The target was a viral capsid protein.

Target sequence: MPAGLKQTSSVVAIGFQTIESAANTLTQSSVDLNLSPLDREVFVVLAVNLDPYFPEVITGTDTSVNAALTTTSQTTLPEISDSNCIAKSTHYIAAGAAPGQEVGFSQAALETPPSTLEYIGIIATNDFFVQVKGVGNTTAKGINGKLYGYRARADASIYSALVQSEVLSA

Starting minibinder: GEYRYLSDKDYDVKLEKLSDDDFIVYVKKKDEDEYEPYYLKPGELEIDEDEGYLVMLMKKKDGDYVVLVFKENGKYNKFVFEN

All structures and binding effects here were computed, and none was tested experimentally.

The first trial was I47V+L54A. The binder's Ile47 rested against target Leu38, while Leu54, on the next strand, grazed the target's Pro37, Leu38 and Tyr159. Computed binding went down sharply. Val47 still met Leu38, but Ala54 no longer reached Pro37 or Tyr159, so shortening both side chains probably left this hydrophobic patch poorly covered.

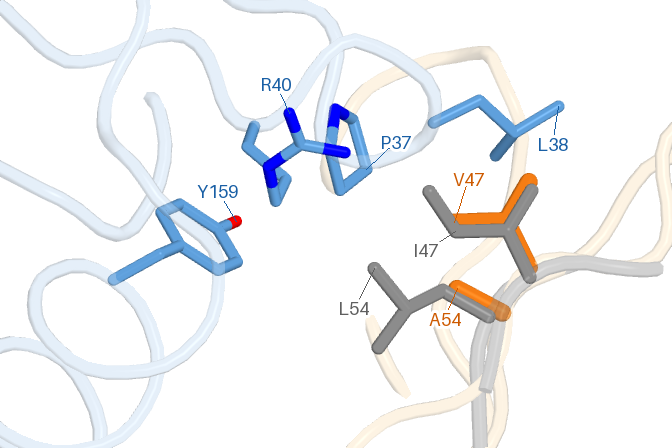
I47V+L54A with target Pro37, Leu38, Arg40 and Tyr159; old side chains are gray, new ones orange and target residues blue. These views use one predicted model apiece and draw its polar contacts as dashes; the description keeps to bonds found in a majority of the models.

Next came E51K+E72R+Y76K. In the binder's loops, Glu51 had no consistent partner and Glu72 lay against target Leu38; Tyr76, on a strand, touched target Thr125 and Val167. The variant ranked higher and became the current lead. Arg72 stayed on Leu38, Lys51 remained free, and Lys76 left Val167 but hydrogen-bonded to the backbone of Thr125. That bond may have helped, as may the added positive charge, though no edit was tested alone.

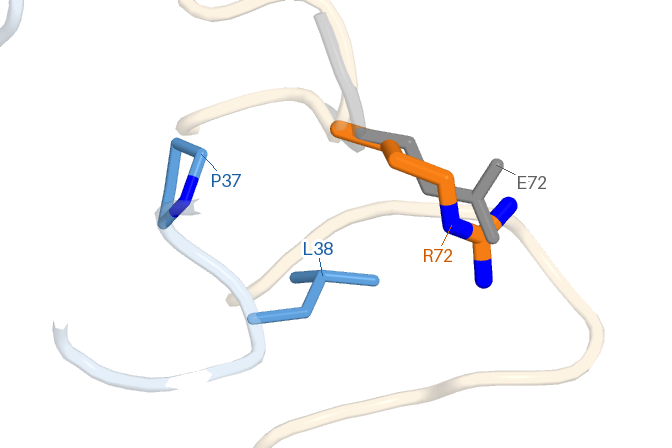
E72R beside target Pro37 and Leu38.

G43T+G74N replaced two strand glycines in the binder. The backbone of Gly43 hydrogen-bonded to target Ser160, and Gly74 skimmed target Pro37, Thr125 and Asn126. The predicted loss was large, and the binder could not be placed reliably on the target. Glycine allows close approach and unusual backbone angles, so one or both sites may have had trouble accommodating a side chain.

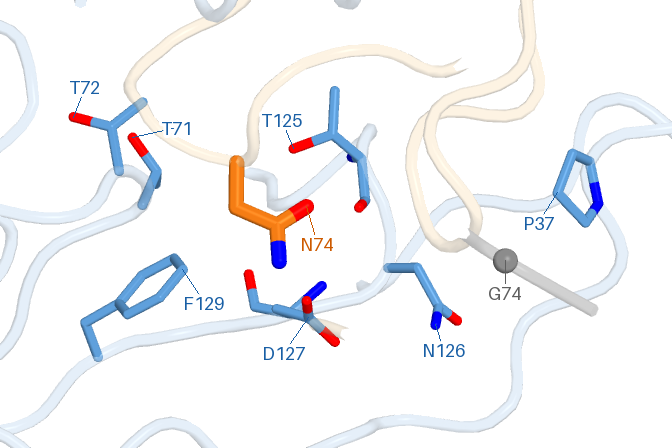
G74N overlaid on the current lead's pose, near target Pro37, Thr125, Asn126 and Asp127.

K59M+V66A+G74S changed the binder's Gly74 again, along with two strand residues near a target helix: Lys59 brushed its Gln164 and Leu168, and Val66 sat against Leu168. Predicted binding was greatly reduced. With no dependable complex to inspect, lost hydrophobic contact at position 66 and crowding at 74 were only plausible guesses.

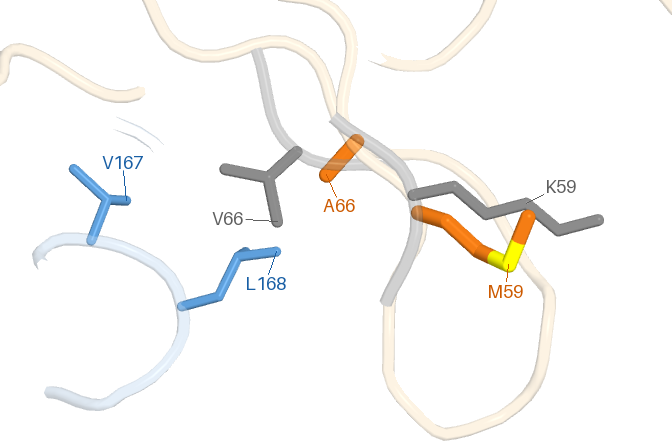
K59M+V66A overlaid on the current lead's pose, with target Val167 and Leu168.

I47M+E49Q altered the binder's Ile47, on target Leu38, and its loop residue Glu49, near the similarly charged target Asp39. The pair was predicted to be neutral and was not kept. Both new side chains touched Leu38, Met47 also reached target Arg40, and binder Lys76 formed a salt bridge with target Asp127. Losing the hydrogen bond from binder Gly43 to target Ser160 may have offset these additions.

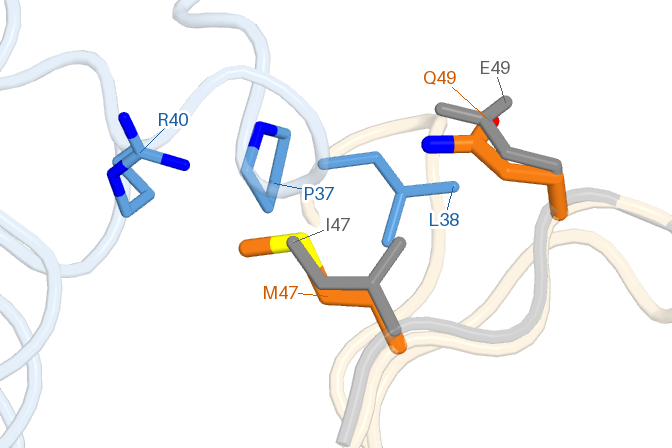
I47M+E49Q with target Pro37, Leu38 and Arg40.

In L45A+E49T+Y53W, the binder's Glu49 changed alongside two strand residues: Leu45, which leaned on the target helix at Tyr159 and Ser160, and Tyr53, which just reached target Leu38. This design ranked lower. Ala45 retained only a faint touch on Ser160, while Thr49 and Trp53 added nothing substantial. Reduced coverage of the helix was a likely cause.

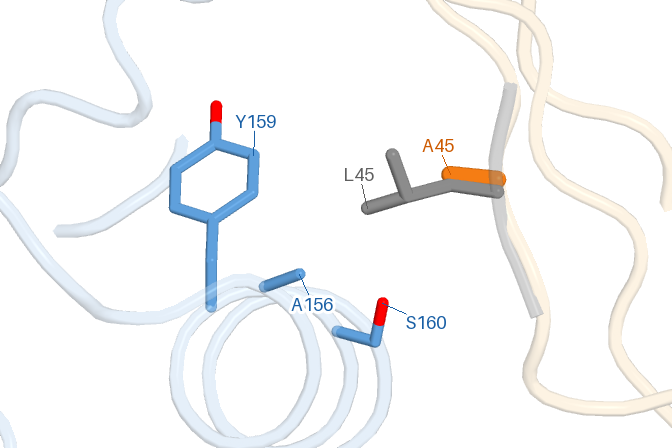
L45A facing target Ala156, Tyr159 and Ser160.

I47Y+K59Q+K76R spanned three binder strands, affecting Ile47 on target Leu38, Lys59 at the fringe of the target helix, and Lys76 with its bond to target Thr125. Computed binding fell steeply, and no trustworthy binding arrangement emerged. Tyrosine may have been too bulky at 47, or arginine may have disturbed the hydrogen bond.

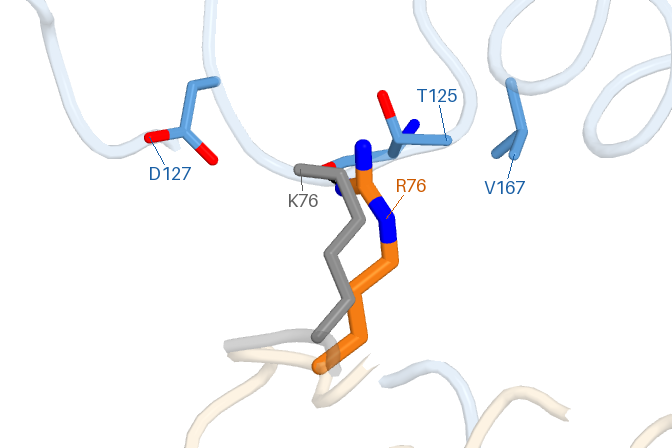
K76R with target Thr125, Asp127 and Val167.

I47F+M58L paired another aromatic replacement for binder Ile47 with an edit at Met58, a strand residue lying across target Gln164, Val167 and Leu168. It was predicted to be strongly deleterious, with the binder's placement uncertain. A ring at 47 was again suspect, though branched leucine might also have lacked methionine's reach along the helix.

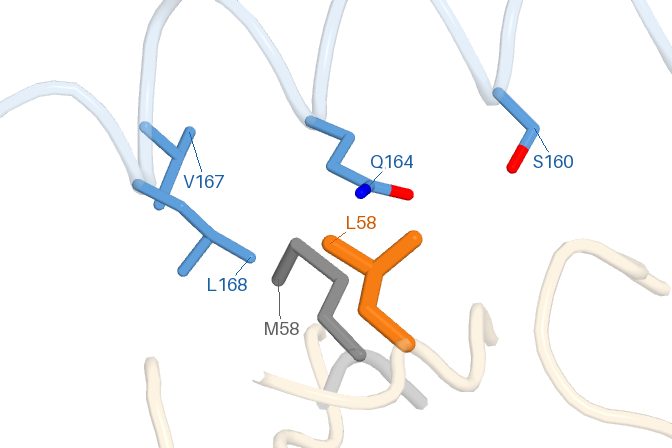
M58L beside target Ser160, Gln164, Val167 and Leu168.

E49A+K75R removed the binder's negative charge near target Asp39 and replaced Lys75, a strand residue with no lasting target contact. Predicted binding was essentially unchanged, so the current lead stayed. Ala49 only grazed target Leu38, and Arg75 found no regular partner. Any repulsion from Asp39 apparently cost little.

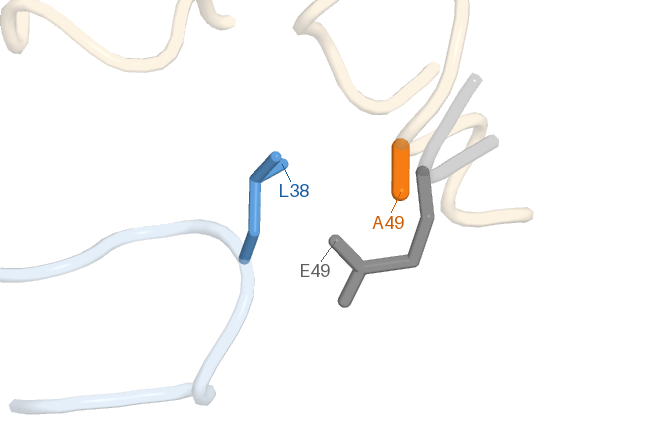
E49A near target Leu38.

L45F+F70Q added a ring on one binder strand and removed one from another. Leu45 had touched target Tyr159 and Ser160, and Phe70 had covered target Pro37 and Thr125. The result was a predicted gain, making this the current lead. Phe45 kept leucine's partners and extended to target Arg40 and Ala156, while Gln70 stayed against Pro37 and hydrogen-bonded to Tyr159. Binder Met56 also regained contact with Tyr159. Broader packing and a polar partner for the tyrosine probably suited this patch, although the two contributions could not be separated.

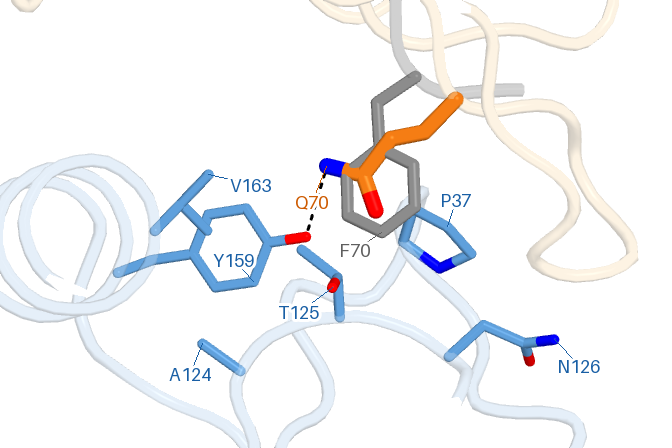
F70Q among target Pro37, Thr125, Tyr159 and Val163.

Y53F+Q70G took the hydroxyl from binder Tyr53, at the edge of target Leu38, and the whole side chain from Gln70, the partner of target Pro37 and Tyr159. The variant ranked far lower and yielded no reliable complex. Glycine could supply neither glutamine's packing nor its side-chain hydrogen bond, and may also have loosened the strand.

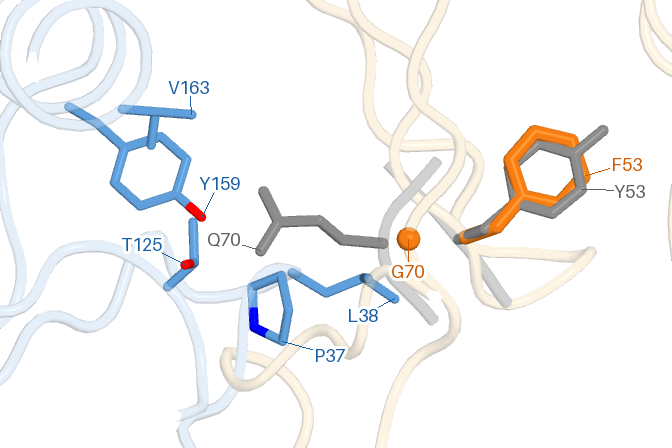
Y53F+Q70G overlaid on the current lead's pose, with target Pro37, Leu38 and Tyr159.

F45L+E49Q+G52K restored leucine where the binder's Phe45 spanned target Arg40, Ala156, Tyr159 and Ser160. It also changed binder Glu49 and Gly52, both in slight contact with target Leu38. A large predicted loss followed. Leu45 no longer reached Arg40 or Ala156, while Gln49 and Lys52 stayed peripheral. This suggested that the ring mattered, though replacing the strand glycine may have carried its own cost.

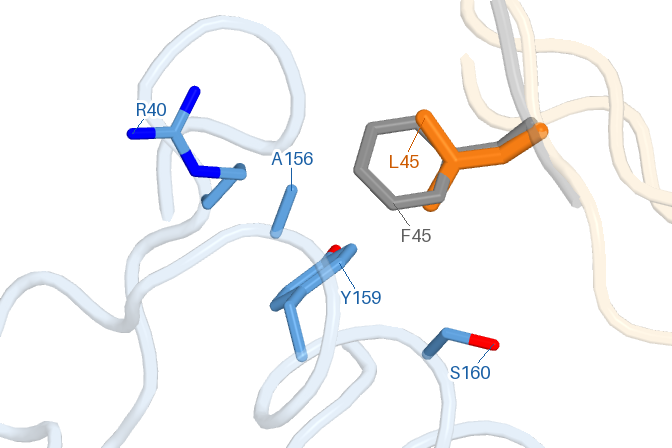
F45L with target Arg40, Ala156, Tyr159 and Ser160.

G43I+G52E+R72D edited the binder's Gly43, bonded to target Ser160, and put acids in place of Gly52 and Arg72, which respectively brushed and rested on target Leu38. Computed binding dropped heavily, leaving the binding geometry unresolved. A branched residue at 43 might have obstructed the backbone bond, and acids might have been poor neighbors for the leucine and adjacent target Asp39.

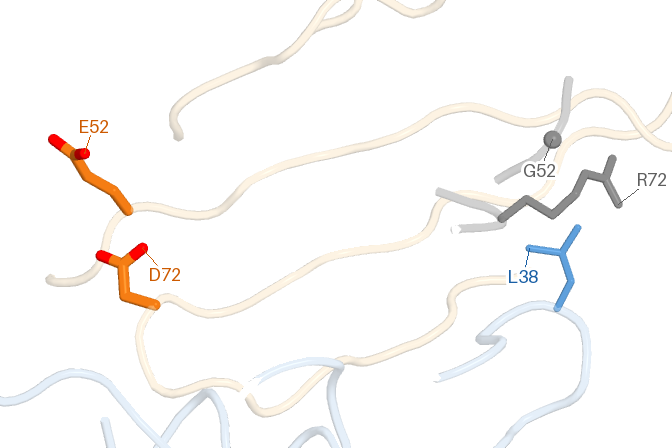
G52E+R72D overlaid on the current lead's pose, beside target Leu38.

Y53F+Q70W revisited binder Tyr53, near target Leu38, and put a large ring where Gln70 met target Pro37 and Tyr159. Predicted binding was much reduced. Trp70 touched both of those residues plus target Thr125 and Val163, but the hydrogen bond to Tyr159 disappeared, as did one from binder Lys76 to Thr125. Extra contact apparently could not replace these polar interactions.

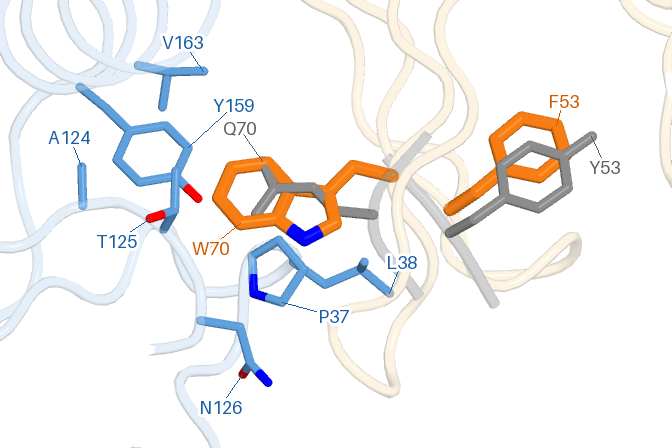
Y53F+Q70W with target Pro37, Leu38, Thr125, Tyr159 and Val163.

K60R+Q70F+R72Y changed the binder's Lys60, a strand residue grazing target Leu168, along with Gln70, bonded to target Tyr159, and Arg72, on target Leu38. The combination ranked far lower, without a credible placement on the target. Phenylalanine could not make glutamine's hydrogen bond, but earlier leads had accommodated Phe70, so the accompanying changes probably mattered too.

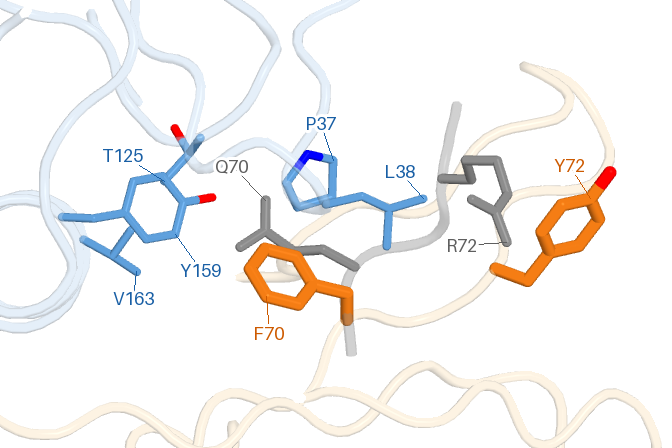
Q70F+R72Y with target Pro37, Leu38, Thr125, Tyr159 and Val163.

The best design overall combined E51K+E72R+Y76K with L45F+F70Q. It ranked far higher than the start and had a confidently modeled interface.

Final sequence: GEYRYLSDKDYDVKLEKLSDDDFIVYVKKKDEDEYEPYYLKPGEFEIDEDKGYLVMLMKKKDGDYVVLVQKRNGKKNKFVFEN

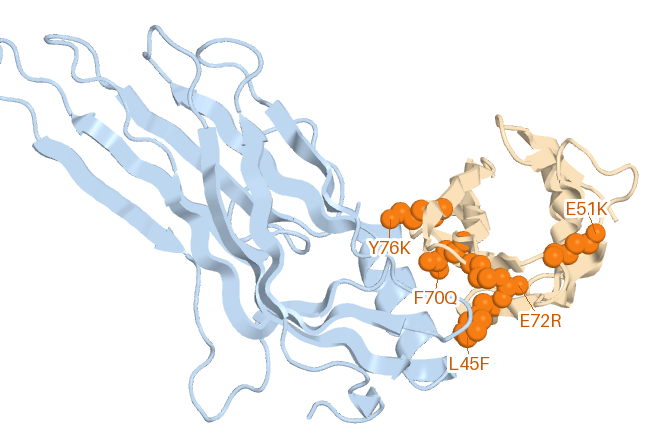
The whole final complex, with the target pale blue, the binder pale orange and side chains that differ from the start as orange spheres.

Against this target, the predictions favored strands that laid hydrophobic side chains over the Ala156 to Leu168 helix and the loop around Leu38. On the binder, that meant an aromatic Phe45 bridging the two, flexible Met56 and Met58 along the helix, Val66 against target Leu168, and an aliphatic residue at 47 against target Leu38, which the long side chain of Arg72 also met. Methionine at 56 was never varied, so its role rested on contacts alone.

The favored polar contacts joined the binder's Gly43 backbone to target Ser160, its Gln70 amide to target Tyr159, and its Lys76 to target Thr125. Binder Lys75 also formed a salt bridge with target Asp32 in the final model, while binder position 49 appeared tolerant of change.

The predictions disfavored variants that shrank the binder's hydrophobic residues at 45, 54 or 66, put a ring at 47, replaced the glycines at 43, 52 or 74, or exchanged Gln70 for glycine or an aromatic residue. Each of those edits came with others, so the warnings were strongest where the pattern recurred.